User: The target is ribosomal protein S18-alanine N-acetyltransferase from Gemmatimonadota.

Target sequence: MGSVARGDIALPRRFMTAPLFAIRPTTADDVPAMASIEALAFSDPWPATSFHELLAHPFSRMATAVDDSGGIIGYCIMLQAADEAEIANIATAPGIRRRGVGARLLDDAIAAGTEAGVASMFLEVRESNAAARALYSSRGFVAVGRRRGYYRRPLEDALVLRRDVTAFE

Starting minibinder sequence: MTAEEALAEFRRLIEEFREENDEGDEVVRLELERLERMFESMERRIENDPENLEKHARDGELYLRDFISGKPRGAVL

Predicted starting complex, target first:
Amino acid sequence: MGSVARGDIALPRRFMTAPLFAIRPTTADDVPAMASIEALAFSDPWPATSFHELLAHPFSRMATAVDDSGGIIGYCIMLQAADEAEIANIATAPGIRRRGVGARLLDDAIAAGTEAGVASMFLEVRESNAAARALYSSRGFVAVGRRRGYYRRPLEDALVLRRDVTAFE
Amino acid sequence: MTAEEALAEFRRLIEEFREENDEGDEVVRLELERLERMFESMERRIENDPENLEKHARDGELYLRDFISGKPRGAVL
Repeated sequence: MGSVARGDIALPRRFMTAPLFAIRPTTADDVPAMASIEALAFSDPWPATSFHELLAHPFSRMATAVDDSGGIIGYCIMLQAADEAEIANIATAPGIRRRGVGARLLDDAIAAGTEAGVASMFLEVRESNAAARALYSSRGFVAVGRRRGYYRRPLEDALVLRRDVTAFE
Repeated sequence: MTAEEALAEFRRLIEEFREENDEGDEVVRLELERLERMFESMERRIENDPENLEKHARDGELYLRDFISGKPRGAVL
């Protein structure tokens, strides 16, 4: 993790706007908004009961991105056991993409996993989702497998991606 | 319950996965490698913290069953 020394680099940060959102632990009150985002983001969305089950799951870590008005604009669900973790679900509200919410949620999950001693992180992604694949690649995820016909509507393969923490620590 | 009983249940779940899946599939082999690492970690956790054996056994079984269930997951960023 790098830092900028203030005295030698006395310039305002380029495009200095305070982030218009924060990331915090998910609560049960967030679930209706998460389910709405899920329904808009995925063709085969998780039902709301899945989010409630994960809130109670002993190995889950759920984080929510919240804008200045208290609106839920994204979420990330990570499962961790042993020295491995899996990003089970990550999504942002339509119209919020390209504002860095997904990247911040991913970085938050990576940081949390690192702090908890995770050595490897896994996820699945639609083969056609070029934007997500580019983001994951930029964070050190590499393809290690393929699940044929894993996704529905439309039918599509998933790539299985892995990130090893020891390569960057 | 005993540590041996907890570990036997973890092994049983992994063997059920192996029996129900085709080891010729590269993803299945990857998943079996991950399950073996999870088993080893759970074994160490039980060995290093026997006072919480029942918690470790319950947590390990829940995680293994959830991992094996294979619910589709995704990302839209």

All structures and binding effects discussed here are computed, not measured.

The first candidate carries D59S and V76A. Binder D59 touches target F59, while V76 contacts target A41 and F42 and pairs with the I90 and T92 backbone. Is this variant predicted to bind more tightly than the parent sequence?

Expert: No, less tightly. It has no reliably modelled placement, so the contacts cannot explain why.

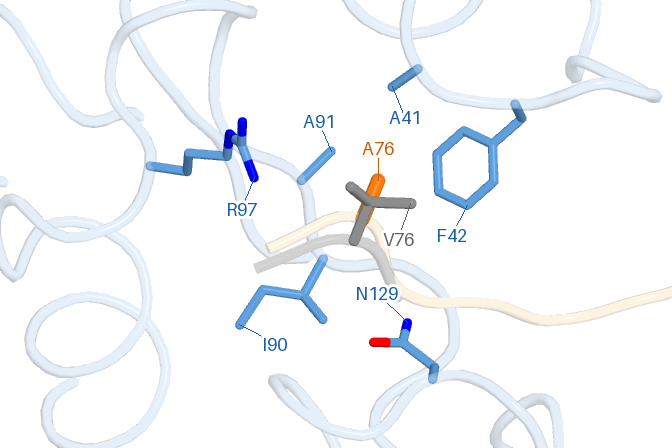
V76A near target A41, F42 and I90, with the old side chain gray, the new one orange and target residues blue. Each close-up shows one of several predicted models, with close polar atoms joined by dashes; a bond that most other predictions lack is treated as absent in the text.

User: Binder V27 lies against target G145, R146, R147 and V160, and Y63 against target F59 and A81. Do V27D and Y63L push predicted affinity up or down?

Expert: Down, sharply, with no trustworthy pose. Burying a charge at position 27 may be costly, but either change could be responsible.

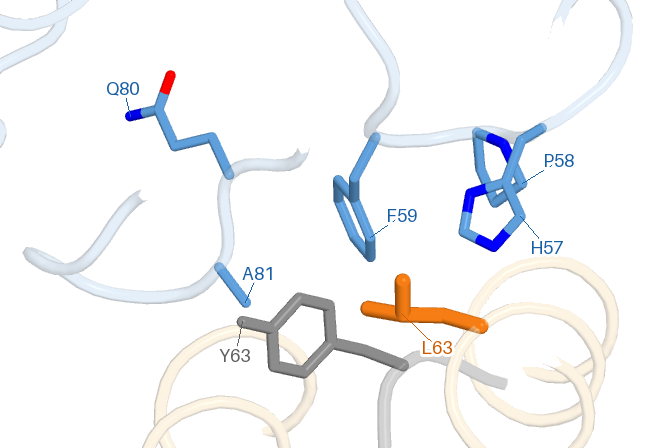
Y63L near target H57, F59 and A81.

User: Binder D59 touches target F59, and P72 rests on target Y150 with a backbone hydrogen bond to W46. Would D59Y with P72T help or hurt the modelled interaction?

Expert: Hurt, badly. The binder's placement becomes uncertain, and the two effects cannot be separated.

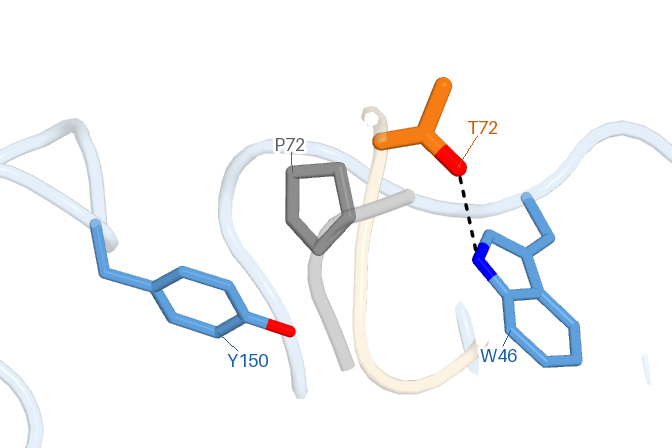
P72T beside target W46 and Y150.

User: Binder L30 grazes target F122, V144 and V160, while R34 lies on target F122 and forms salt bridges with E84 and E86. Is a candidate with L30V and R34M expected to bind worse?

Expert: Yes, far worse. No dependable complex emerges. Methionine cannot form those salt bridges, a plausible cause, though L30V may contribute.

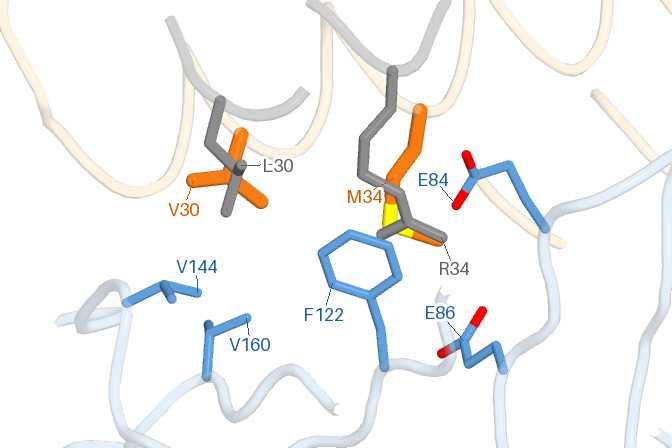
R34M and L30V among target E84, E86, F122 and V160.

User: Binder R37 pairs with target E84. R73 pairs with target E86, touches A88 and hydrogen-bonds through its backbone to Y150 and Y151. State whether R37V with R73N is favourable or unfavourable for predicted binding.

Expert: Unfavourable. The pose is unresolved, but losing two positive partners for the target's glutamates could account for it.

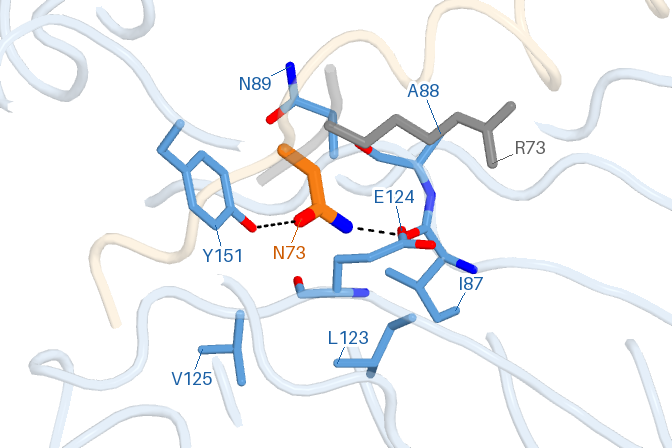
R73N near target A88, E124 and Y151.

User: R34K alone keeps the positive charge that meets target E84 and E86. Is this candidate predicted to bind more tightly than the parent sequence?

Expert: No, less tightly, and without a convincing pose. Charge alone seems insufficient: arginine's broad, flat tip may span both glutamates in a way lysine cannot.

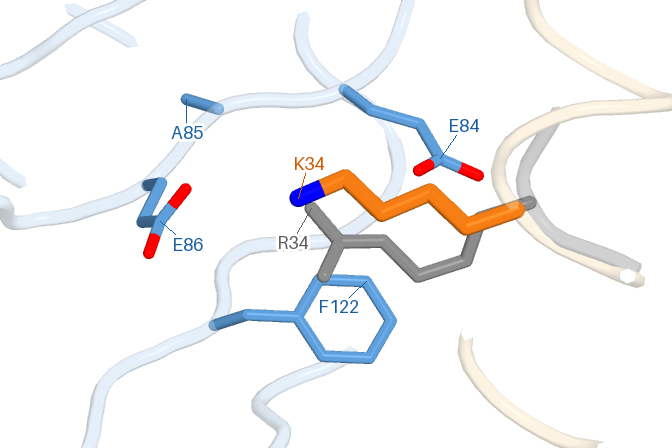
R34K beside target E84, E86 and F122.

User: Binder Y63 contacts target F59 and A81, and L77 nestles among target I90, G102, A132, L135 and Y136. In your view, do Y63L and L77Y move computed affinity up or down?

Expert: Neither direction, it seems, so the parent sequence stays. L63 keeps both partners, and Y77 meets target I90, T92, A132 and L135. This suggests V27D causes the earlier drop, unless L77Y masks a cost of Y63L here.

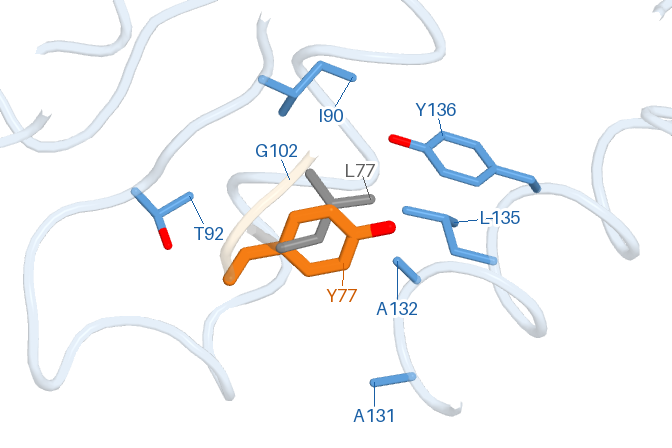
L77Y among target I90, T92, A132 and L135.

User: In the binder's tail, P72 contacts target W46 and Y150, while A75 touches target I90 and Y136 and hydrogen-bonds to N129. Would P72F with A75G help or hurt?

Expert: Help, greatly, according to the prediction, and this becomes the parent sequence. The pose shifts: F72 settles against target W46, E53, L54 and L79, and G75 pairs backbones with target A88 and I90. Binder R73 gains a salt bridge to target E124, though it nears the like-charged R147 and loses its Y151 bond. Phenylalanine probably fills a largely nonpolar patch while glycine lets the tail bend, but neither is tested alone.

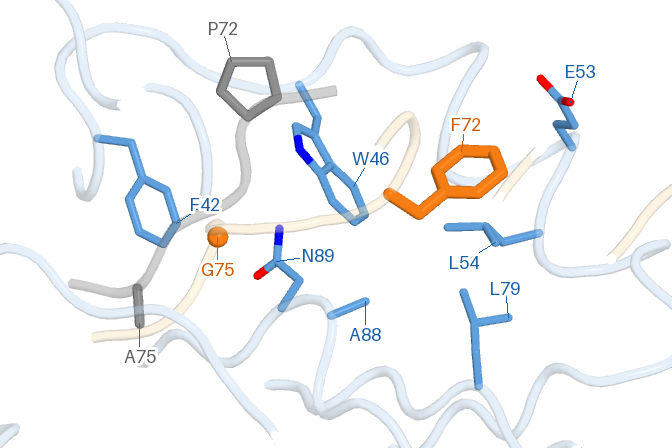
P72F and A75G near target W46, L54 and A88, with the old binder laid onto the new pose.

User: Binder D59, in helix 3, now touches target P58 and F59. Is the D59S candidate expected to bind worse?

Expert: Yes, much worse, with no reliable placement. Aspartate appears important here, although its contacts with two nonpolar residues do not explain why.

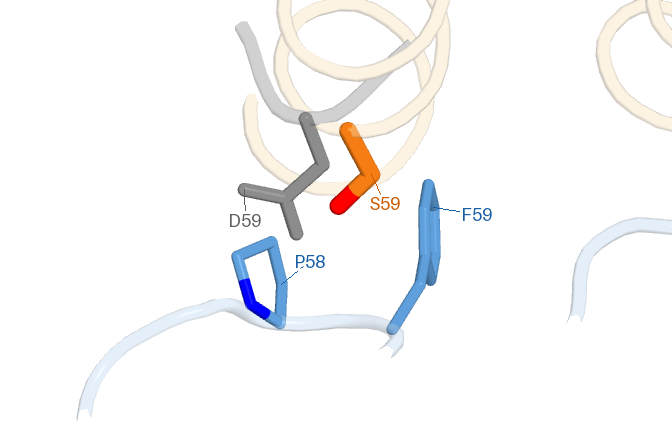
D59S near target P58 and F59, with the variant laid onto the earlier design's pose.

User: Binder V76 now contacts target I87, N89, I90 and Y136, while L77 touches target F42 and pairs with the I90 backbone. State whether V76A with L77R is favourable or unfavourable for modelled binding.

Expert: Favourable, and both changes carry forward. A76 touches target L123, and its backbone hydrogen-bonds to Y136. R77 forms a salt bridge with target E38, lies against F42 and Y151, and hydrogen-bonds with D44 and N129. Arginine seems suited to these acidic and aromatic surroundings, though alanine may share the credit.

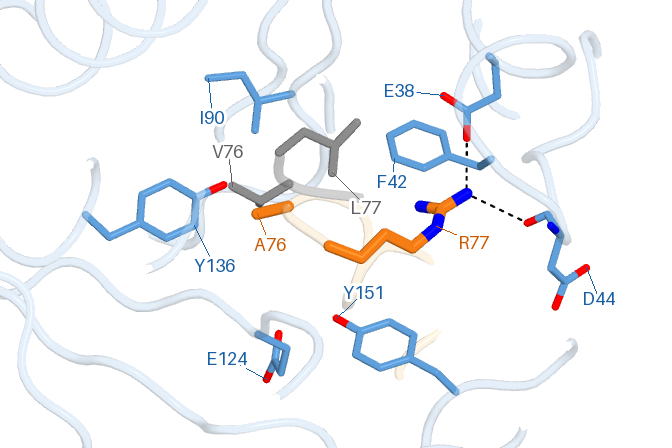
L77R and V76A near target E38, F42, D44 and Y136, with the old binder laid onto the new pose.

User: Binder M38 only brushes target A81. R73 contacts target E86, R147 and Y150 and pairs with E124. Is a candidate with M38N and R73T predicted to bind more tightly than the parent sequence?

Expert: No, far less tightly. N38 hydrogen-bonds to target E84 and T73 to target Y150, but these bonds probably cannot make up for a lost salt bridge and a lost nonpolar side chain.

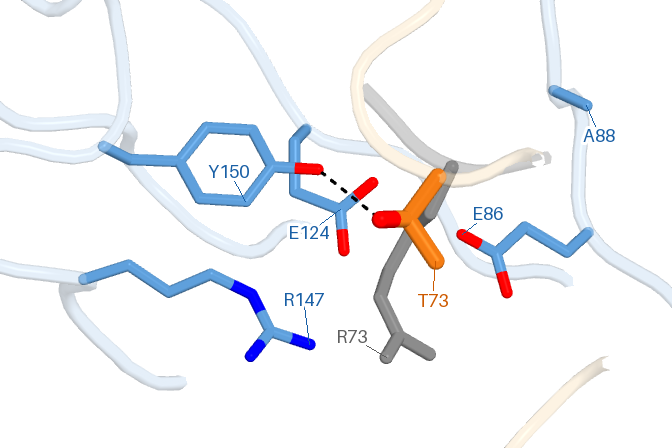
R73T among target E86, E124, R147 and Y150.

User: M38F alone replaces that helix 2 methionine at the edge of target A81. Does it push predicted affinity up or down?

Expert: Up, and it joins the parent sequence. F38 presses against target F59 and A81. The ring likely improves nonpolar packing enough to outweigh losses elsewhere, including binder F72's contact with target L79.

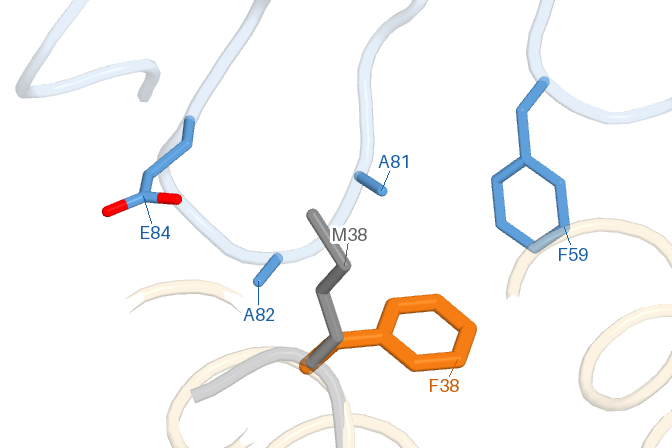
M38F beside target F59, A81, A82 and E84.

User: Binder R37 forms salt bridges with target D83 and E84, and F72 lies on target W46, S50, E53 and L54. Would R37V with F72I help or hurt the computed interaction?

Expert: Hurt. V37 merely touches target E84, I72 reaches only target L79, and binder R73 loses its bridge to target E124. Reduced charge pairing and poorer packing may both matter.

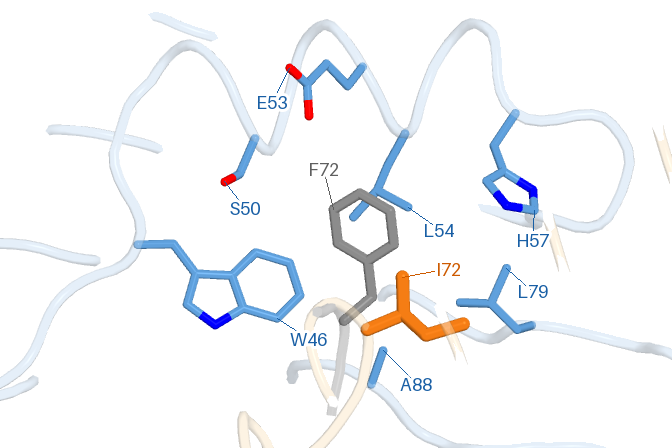
F72I near target W46, E53, L54 and L79.

User: Binder F38 contacts target F59 and A81, while R73 meets target E124, R147 and Y150. Is a candidate with F38Y and R73Q expected to bind worse?

Expert: Yes, far worse. Y38 sits against target A82 instead, and Q73 touches target Y150 with a backbone bond to W46. The salt bridge to target E124 disappears, as does binder R34's to target E86. As with M38N and R73T, added polarity at 38 and lost charge at 73 are both plausible causes.

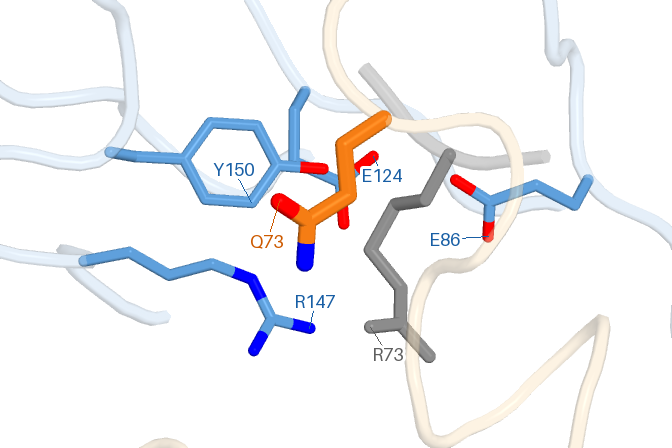
R73Q among target E86, E124, R147 and Y150.

User: Binder L62, in helix 3, rests on target H57 and P58. State whether L62R is favourable or unfavourable for predicted binding.

Expert: Neither; it looks neutral, and the parent sequence stays. R62 still touches target H57 and trades the P58 contact for a hydrogen bond to the E53 backbone, apparently an even exchange.

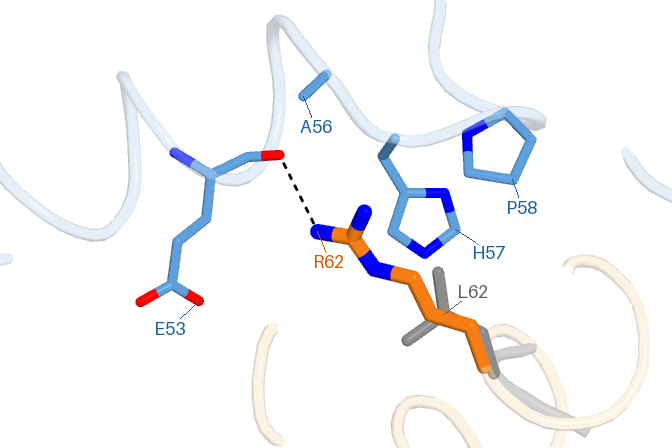
L62R near target E53, H57 and P58.

User: Which design ranks best overall?

Expert: The one carrying M38F, P72F, A75G, V76A and L77R. It is predicted to bind far better than the start, with a confidently modelled interface.

Final sequence: MTAEEALAEFRRLIEEFREENDEGDEVVRLELERLERFFESMERRIENDPENLEKHARDGELYLRDFISGKFRGGAR

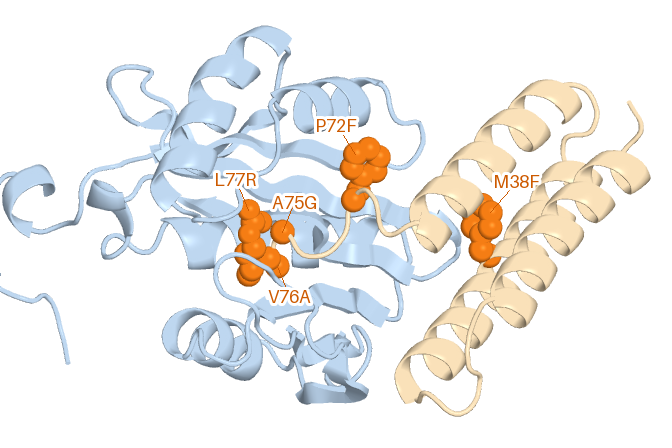
The whole final complex, with the target pale blue, the binder pale orange and side chains that differ from the start as orange spheres.

User: What does this target want from a binder?

Expert: The predictions favor arginines facing its acidic residues: binder R34 at target E84 and E86, R37 at target D83 and E84, R73 at target E124, and R77 at target E38. Only position 34 is tested alone, and there even lysine falls short.

They also favor nonpolar packing, with binder F38 on target F59 and A81, F72 on target W46 and L54, and V27 along the target's G145 to R147 strand. Small residues at binder 75 and 76 accompany a tail held by backbone hydrogen bonds. Binder D59 is worth keeping, while position 62 tolerates arginine and 63 seems to accept leucine.

The predictions argue against serine at 59 and lysine at 34. Less certainly, because the changes come in pairs, they disfavor aspartate at 27, polar groups at 38, isoleucine replacing F72, and uncharged residues at 34, 37 or 73.